Designing a Helical Minibinder Against a DMP19 Domain Protein

The target is a DNA mimic protein DMP19 C-terminal domain-containing protein from Alphaproteobacteria, possibly just one domain of it: MFRSLFHAPRKYPEFYMEYYDQFDFYNGRKKWLKSIRKIPVKAVHLYTIHWLHIELVNGGFDQYFFNSTSTTVPEAIEGFTAIGMPEVADVVATAMARMGDPYPFDKLEREPLLDQLNPKVTFDDLDKEFDALADTDQLFRRLPKYVPFADRYAGY

The starting design is a 65-residue minibinder: MSERERELKEALFMLDILQFEILYDMEENPEEVDEETEELLEIVIELKQEIMDELEEIHEEKRRR

Here is the predicted structure of the unmutated complex.
């Protein structure tokens, strides 16, 4: 409630705020691509890397690929490259490749690979690598490393 | 998009902004960080998880129809 609230710089989620109701990753890849057709690519990049990060905080790449969010993984890879973090983009691309070639965009195809009792793919190593390169230990004390890059890309 | 879905997405966005404001303030003023700040962050993260889970459930129900 301090001086920073009155003079706080804008954060990158504010860049995509005006498009927020247009994004649709819950209804498959075709609907996703249609939903972003008229949205600036910068907003798409910032939106997709944001959603990737909140999935990883909650449950790692396993949760990300289990959920509808990973329909957007190609745009998230482009997004990390665009903000100046190509090593992070490489981690995400490696995770994407573990899900299959071609990548199974359909959630119903991804779910059996990620069965908690008998998973076909795992991501513990890539979760740690992402944390080292782009994030922090999730003890709620530090700004994720990627955030200043994303803010700068947004022009903030 | 249903009214509930829109409300959940708007709540998630607001929690995102709040979380980043707190984290930026902690980065700039680490000496002012206290237990109440850390508890607030934990609550924000838990609420975001609950919202994300509900959004997935809403769309799972639509898909099964």
């Amino acid at each position: 409630m301090f001086r920073s609230l009155f003079h706080a710089p804008r954060k990158y989620p504010e860049f995509y705020m005006e498009y927020y109701d247009q994004f649709d990753f819950y209804n498959g890849r075709k609907k996703w691509l249609k939903s972003i057709r008229k949205i600036p690519v910068k907003a798409v990049h910032l939106y997709t890397i944001h959603w990737l990060h909140i999935e990883l905080v909650n449950g790692g790449f396993d949760q990300y690929f289990f959920n509808s969010t990973s329909t957007t993984v190609p745009e998230a890879i482009e997004g990390f490259t665009a903000i100046g973090m190509p090593e992070v983009a490489d981690v995400v691309a490696t995770a994407m490749a573990r899900m299959g070639d071609p990548y199974p965009f359909d959630k119903l195809e991804r779910e059996p690979l990620l069965d908690q009792l008998n998973p076909k793919v795992t991501f513990d190593d890539l979760d740690k690598e992402f944390d080292a390169l782009a994030d922090t230990d999730q003890l709620f004390r530090r700004l994720p490393k990627y955030v200043p890059f994303a803010d700068r890309y947004a022009g903030y | 998009m249903s009214e509930r879905e829109r409300e959940l997405k708007e709540a998630l966005f607001m929690l995102d902004i709040l979380q980043f404001e707190i984290l930026y303030d902690m980065e700039e003023n680490p000496e002012e960080v206290d237990e109440e700040t850390e508890e607030l962050l934990e609550i924000v993260i838990e609420l975001k998880q609950e919202i994300m889970d509900e959004l997935e459930e809403i769309h799972e129900e639509k898909r099964r129809r």

All structures and binding outcomes here are computed predictions, and none comes from an assay.

The binder's first helix runs past target Tyr20, Trp51, His50 and Pro13 toward Leu143 and Val147. Its second returns past target Arg141, Phe140, Ile54 and Asn58 to Ser68 and Lys107. Substitutions always refer to the binder, and each variant is built on and compared with the working design, the best so far.

What happens with Leu12Asn, Phe13Ala and Glu60Leu? Binder Leu12 rests on target Trp51, Phe13 nestles among target Pro13, Tyr16, Met17 and Tyr20, and Glu60 forms a salt bridge with target Lys107.

Result: Computed binding goes down sharply, and the binder shifts. Asn12 only grazes the target, Ala13 keeps just target Tyr20, and Leu60 makes no lasting contact. Lost hydrophobic packing is the likely cause, though no substitution is tested alone.

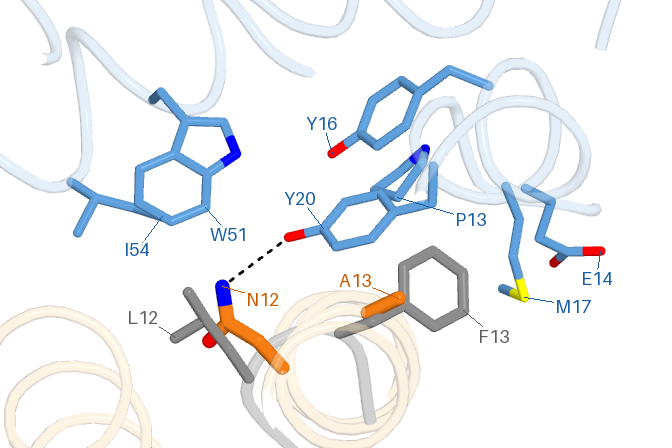
Phe13Ala and Leu12Asn are shown with old side chains in gray, new ones in orange, and target residues including Pro13, Met17, Tyr20 and Trp51 in blue. These views use one predicted model apiece and draw its polar contacts as dashes; the text counts only contacts that most of the models share.

How do Phe20Trp and Glu27Pro fare? Binder Phe20 lies against target Lys11, Tyr12, Pro13, His50 and Val147, while Glu27 brushes target Leu143.

Result: The pair is expected to hurt. Trp20 trades target Tyr12 for Pro144, and Pro27 has no stable partner. The larger ring may fit poorly, or proline may disturb the first helix.

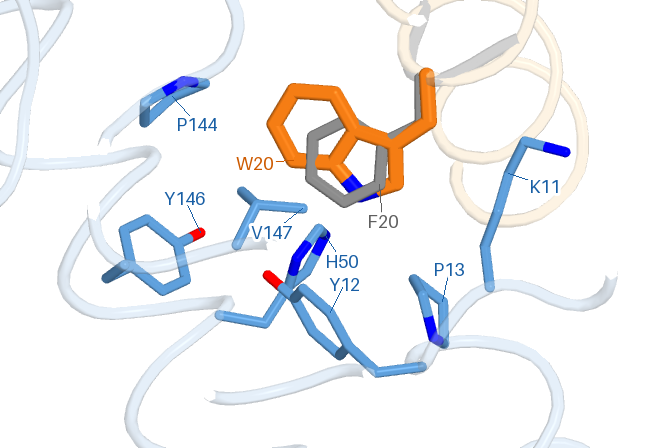
Phe20Trp is shown with target Lys11, Tyr12, Pro13, His50 and Pro144.

What about Asp25Asn, Lys48Tyr and Met52Asn? Binder Asp25 and Lys48 skim target Ser4 and Ile54, respectively, and Met52 sits against target Ile54 and Glu55.

Result: Predicted binding is reduced. Tyr48 meets target Trp51 and Ile54, and Asn52 hydrogen-bonds to target Tyr26, but the first helix loses packing against target Pro13 and Tyr20. Gains on one helix may come at the other's expense.

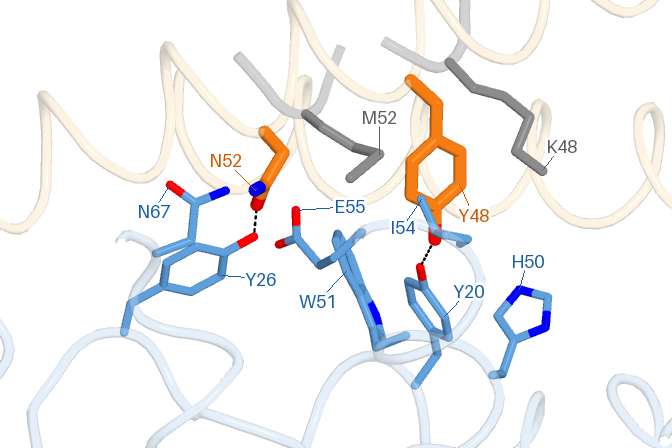
Met52Asn and Lys48Tyr appear with target Tyr26, Trp51, Ile54 and Glu55.

What follows from Lys9Arg, Leu12Phe and Phe20Leu? Binder Lys9 contacts target Tyr20, Leu12 rests on target Trp51, and Phe20 occupies the patch around target Pro13.

Result: This variant is predicted to strengthen binding and becomes the working design. Arg9 adds a hydrogen bond to the backbone of target Phe23, Phe12 spans target Trp51 and Ile54, and Leu20 retains target Lys11, Pro13 and Val147. The added reach at positions 9 and 12 plausibly contributes.

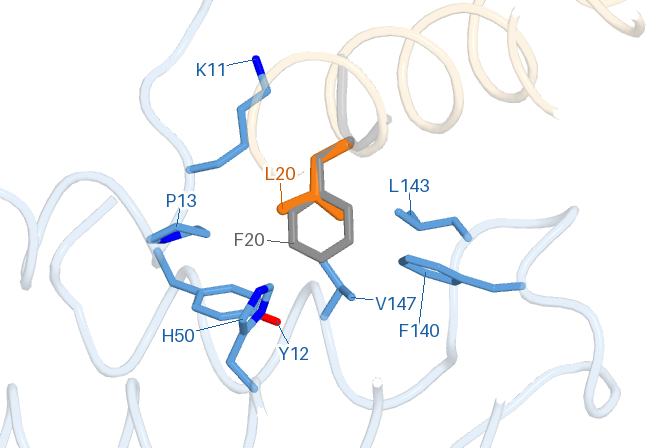
Phe20Leu is shown with target Lys11, Pro13, His50 and Val147.

Where do Phe12Leu, Leu20Gln and Leu55Met lead? Binder Phe12 and Leu20 hold the contacts just described, and Leu55 now leans on target Tyr26.

Result: Predicted binding is essentially unchanged, so the working design stays. Leu12 keeps target Ile54, Gln20 hydrogen-bonds to target Tyr12, and Met55 makes only glancing contacts. The binder shifts, and new packing from its N-terminal end on target Tyr26 and Trp51 may offset the losses.

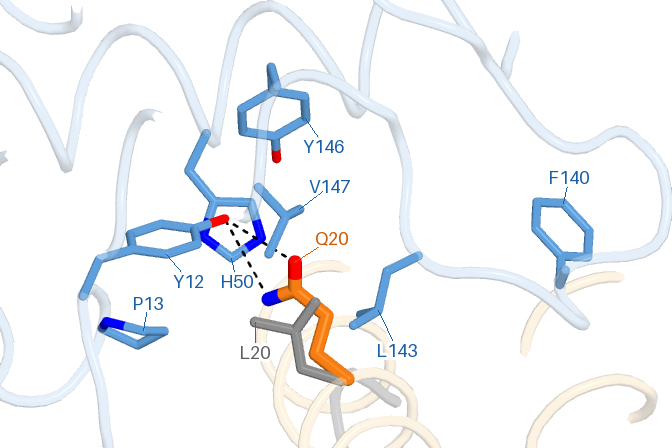
Leu20Gln appears with target Tyr12, Pro13 and Leu143.

What do Phe12Trp and Glu38Tyr do? Binder Phe12 covers target Trp51 and Ile54, while Glu38 currently has no regular partner.

Result: They are predicted to be strongly deleterious. Trp12 adds target His50 and Tyr38 lies against target Arg141, so the contacts alone do not explain the drop. The bulky indole may be hard to accommodate, but either substitution could be responsible.

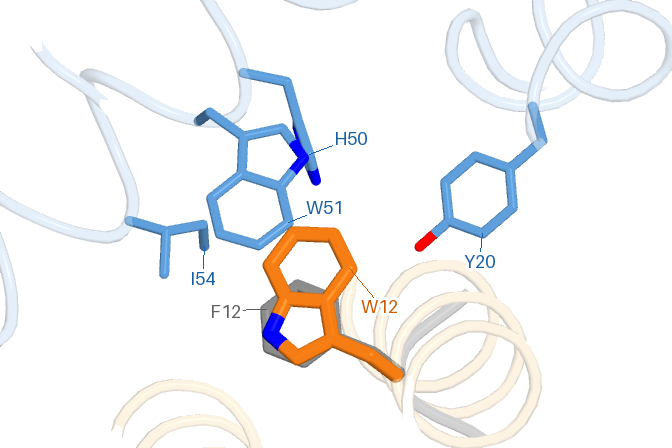
Phe12Trp is shown with target Tyr20, His50, Trp51 and Ile54.

How about Tyr24Met with Glu27Leu? Binder Tyr24 touches target Lys11, Leu143 and Val147 and hydrogen-bonds to target Asp151, while Glu27 rests on target Leu143.

Result: Computed binding goes down. Met24 keeps only target Leu143, and Leu27 contacts target Arg142 and Leu143. The probable cost is the tyrosine, whose ring supplies broad packing and whose hydroxyl can donate a hydrogen bond to a carboxylate.

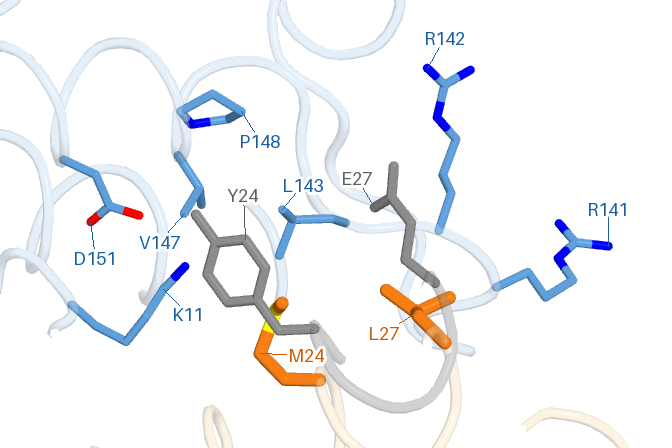
Tyr24Met and Glu27Leu appear with target Lys11, Leu143, Val147 and Asp151.

What comes of Leu23Val, Glu27His and Leu41Val? Binder Leu23 lies along the target loop from Phe140 to Leu143, Glu27 meets target Leu143, and Leu41 meets target Arg141.

Result: The combination is predicted to be neutral and is not kept. Val23 and His27 both contact target Leu143, while Val41 scarcely reaches target Phe140. Some packing along this loop appears dispensable.

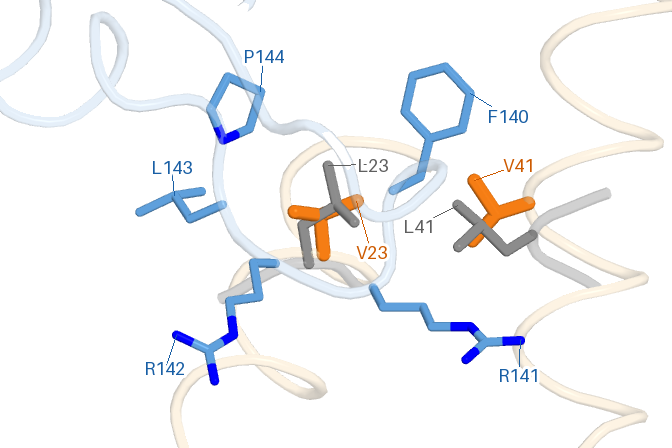
Leu23Val and Leu41Val are shown with target Phe140 through Pro144.

What is the effect of Ile45Met, Gln49Leu and Met52Ala? Binder Ile45 grazes the same loop, Gln49 hydrogen-bonds to target Asn58, and Met52 contacts target Trp51, Ile54 and Glu55.

Result: Predicted binding is improved, and all three enter the working design. Met45 reaches target Val57 and Phe140, Leu49 covers target Val57 and Asn58, and Ala52 sits against target Trp51. Nonpolar cover for the valine may outweigh the lost hydrogen bond, and alanine, which favors helices, may ease the fit.

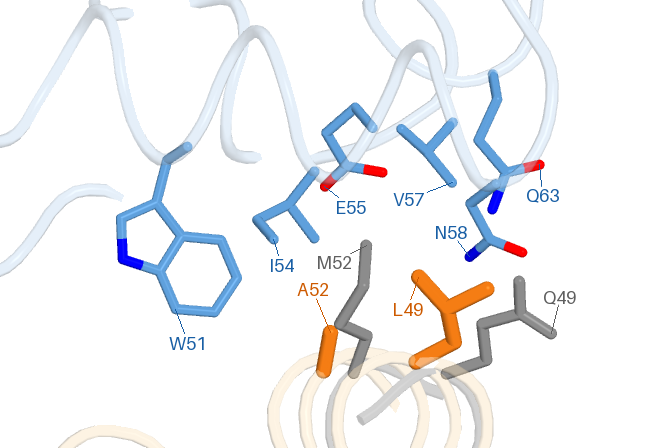
Met52Ala and Gln49Leu appear with target Trp51, Ile54, Val57 and Asn58.

How does the design respond to Glu21Gln, Glu38Pro and Glu60Gln? Binder Glu21 skims target Leu5 and Ala8, Glu38 now forms a salt bridge with target Arg141, and Glu60 sits near the like charge of target Glu111.

Result: Computed binding holds about level, and the variant is set aside. Gln21 meets target Lys11, Pro38 gives up the salt bridge, and Gln60 hydrogen-bonds to target Ser68. These changes may cancel, or each may matter little.

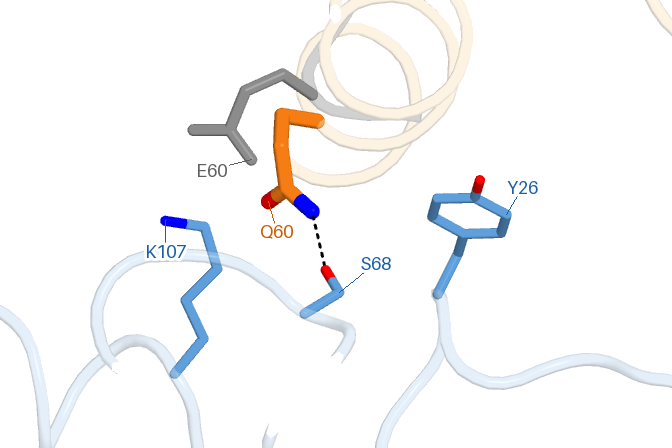
Glu60Gln is shown with target Tyr26, Ser68 and Lys107.

And Ile17Met, Leu41Pro and Glu60Asp? Binder Ile17 touches target Pro13 and Glu14, Leu41 rests on target Phe140, and Glu60 neighbors target Glu111.

Result: Predicted binding is about the same, so nothing is carried forward. Met17 adds target Lys11, Pro41 loses most of its contact, and Asp60 preserves the like-charge pairing. Even proline seems tolerable at position 41, perhaps because it lies early in its helix.

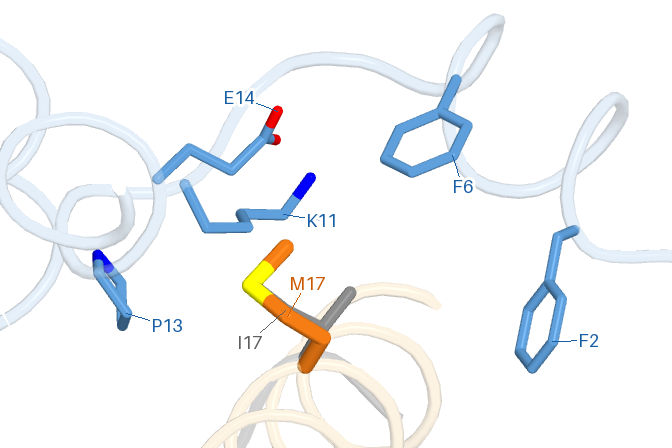
Ile17Met appears with target Lys11, Pro13 and Glu14.

What happens with Leu20Phe, which restores the original ring, and Glu42Asp? Binder Leu20 contacts target Lys11, Pro13 and Val147, and Glu42 forms a salt bridge with target Arg141.

Result: The pair is expected neither to help nor to hurt, and the working design stands. Phe20 regains target Tyr12 and His50, and Asp42 keeps the bridge. This suggests that Phe20Leu was not the main source of the earlier gain.

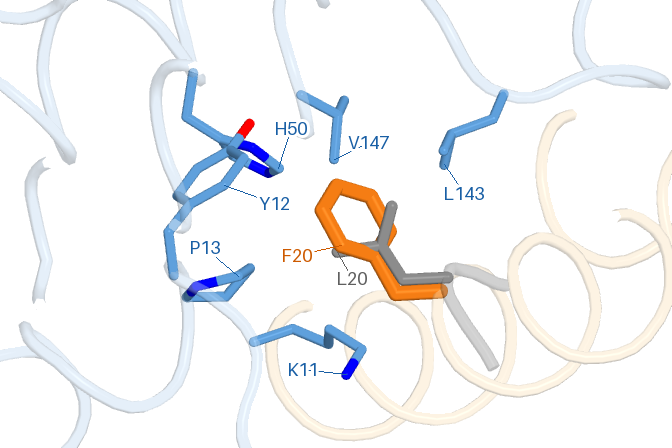
Leu20Phe is shown with target Tyr12, Pro13, His50 and Val147.

How do Leu23Phe, Glu42Lys and Lys48Glu fare? Binder Leu23 lies against target Arg142 and Leu143, Glu42 pairs with target Arg141, and Lys48 brushes target His50 and Ile54.

Result: They are predicted to weaken binding greatly. Phe23 adds target Pro144, Lys42 exchanges the salt bridge for contact with target Phe140, and Glu48 has no lasting partner. A positive charge beside the arginine-bearing loop, a ring crowding it, or both could explain the loss.

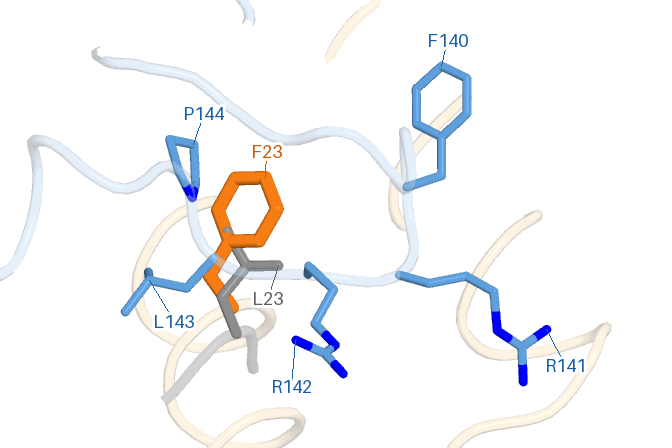
Leu23Phe appears with target Arg142, Leu143 and Pro144.

What if Leu23Phe comes with Asp16Glu and Glu56Val instead? Binder Leu23 sits on that loop, Asp16 hydrogen-bonds to target His50, and Glu56 touches target Asn67 and hydrogen-bonds to target Ser68.

Result: Computed binding goes down steeply. Phe23 spreads across target Phe140 through Pro144, while Glu16 and Val56 lose those hydrogen bonds. Two large losses now share Phe23, which casts suspicion on the ring without isolating it.

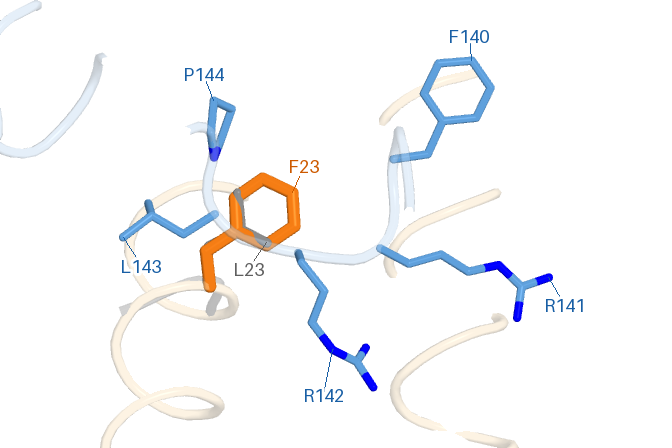
Leu23Phe is shown with target Phe140, Arg141, Arg142, Leu143 and Pro144.

What about Glu10Gln, Glu21Gln and Glu56Met? Binder Glu10 hydrogen-bonds to target Tyr20, Glu21 skims target Leu5 and Ala8, and Glu56 engages target Asn67 and Ser68.

Result: The variant is predicted to be neutral and is not adopted. All three new side chains make only faint contacts, while binder Phe13 regains target Tyr20. The hydrogen bonds from positions 10 and 56 therefore seem expendable here.

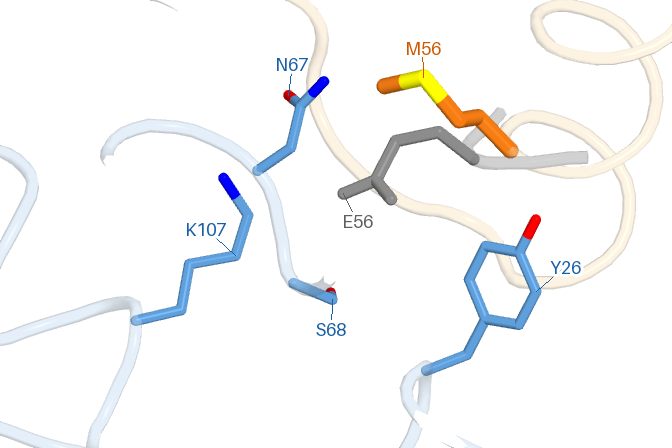
Glu56Met appears with target Tyr26, Asn67, Ser68 and Lys107.

Where do Glu10Asp, Phe12Tyr and Glu27Leu lead? Binder Glu10 bonds to target Tyr20, Phe12 covers target Trp51 and Ile54, and Glu27 touches target Leu143.

Result: Predicted binding is effectively unchanged, and the working design stays. Asp10 loses its partner and Leu27 nearly does. Tyr12 keeps target Trp51 and hydrogen-bonds to target His50, perhaps compensating as binder Asp16 lets go of it. Tolerance of Glu27Leu here points to Tyr24Met as the cost in their earlier pairing.

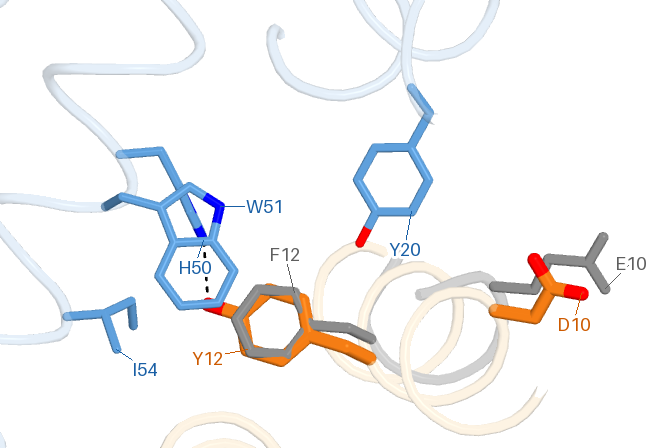
Phe12Tyr and Glu10Asp are shown with target Tyr20, His50 and Trp51.

What do Met14Glu and Lys48Asp do? Binder Met14 has no consistent contact with the target, and Lys48 only brushes target His50 and Ile54.

Result: The pair is expected to help and joins the working design. Glu14 has no regular partner either, and Asp48 merely grazes target Ile54, so their contacts do not explain the gain. Altered overall charge or subtle repositioning might, as binder Arg9 and Phe13 regain contacts with target Tyr20.

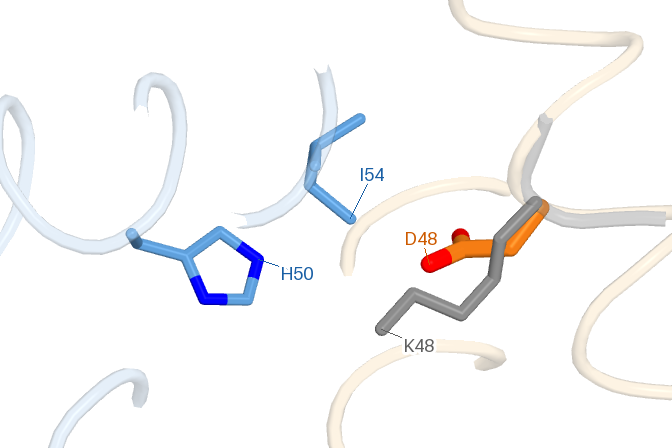
Lys48Asp appears with target His50 and Ile54.

What follows from Phe13Thr, Glu56Leu and His59Met? Binder Phe13 contacts target Pro13, Glu14, Met17 and Tyr20, Glu56 engages target Asn67, Ser68 and Lys107, and His59 rests on target Tyr26.

Result: Predicted binding is greatly reduced. Thr13 keeps only target Met17, Leu56 moves to target Phe25 and Trp51, and Met59 touches target Phe25 and Tyr26. Since position 56 tolerates methionine and both variants lacking Phe13 fare badly, the missing ring is the leading suspect.

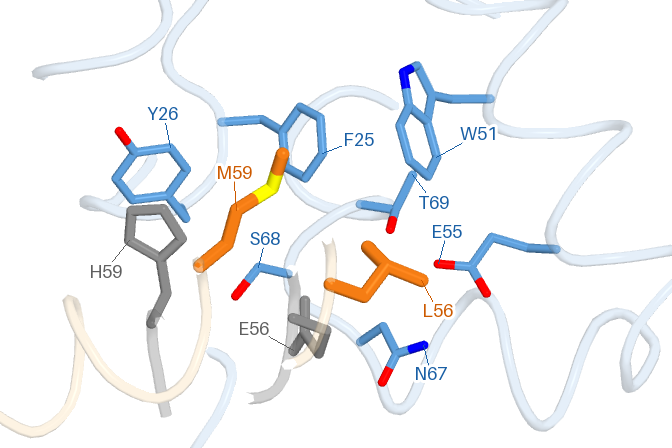
Glu56Leu and His59Met are shown with target Phe25, Tyr26, Trp51 and Ser68.

How do Asp16Glu, Leu55Ile and Arg63His fare? Binder Asp16 hydrogen-bonds to target His50, Leu55 skims target Tyr26 and Trp51, and Arg63 hydrogen-bonds to the backbone of target Tyr26.

Result: They are predicted to weaken binding. Glu16 keeps the bond to target His50, Ile55 rests on target Tyr26, and His63 bonds to target Asn27, so the contacts offer no clear cause. Both variants carrying Glu16 lose ground, hinting that the shorter aspartate fits better.

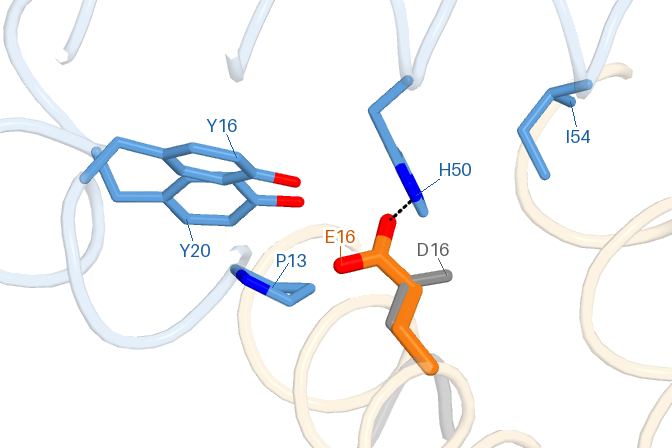
Asp16Glu appears with target Pro13, Tyr16, Tyr20 and His50.

The best design overall carries Lys9Arg, Leu12Phe, Met14Glu, Phe20Leu, Ile45Met, Lys48Asp, Gln49Leu and Met52Ala. Its predicted binding is far better than that of the starting design, and its interface is modelled with confidence.

Its sequence is: MSERERELREAFFELDILQLEILYDMEENPEEVDEETEELLEIVMELDLEIADELEEIHEEKRRR

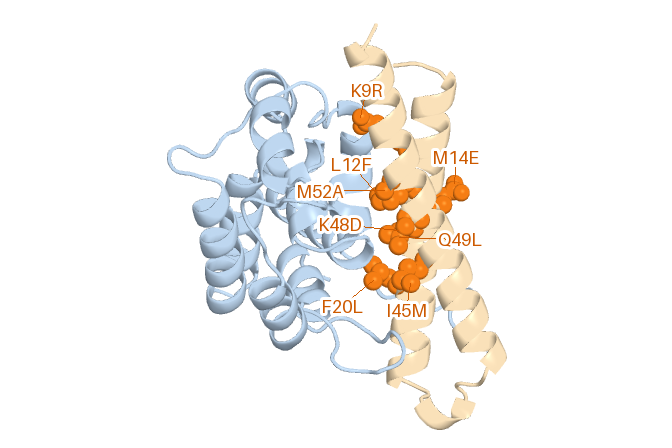
The whole complex shows the target in pale blue and the binder in pale orange, with substituted side chains as orange spheres.

What, then, does this target want? On the binder's first helix, the predictions favor phenylalanine at 13 against target Pro13, Met17 and Tyr20, tyrosine at 24 reaching target Asp151, and a short aspartate at 16 beside target His50. They also favor arginine at 9 together with phenylalanine at 12, over target Trp51 and Ile54, where tyrosine is tolerated too. Position 20 accepts leucine or phenylalanine, and position 23 suits a modest aliphatic side chain against target Leu143.

On the second helix, the predictions favor nonpolar methionine at 45 and leucine at 49, near target Arg141 and Val57, combined with a small alanine at 52. Acidic residues at binder positions 14 and 48 are favored as a pair, for unclear reasons. The predictions disfavor variants with small residues at 13, tryptophan at 12 or 20, glutamate at 16, phenylalanine at 23, methionine at 24, proline at 27 or lysine at 42, though each warning rests on substitutions made in combination.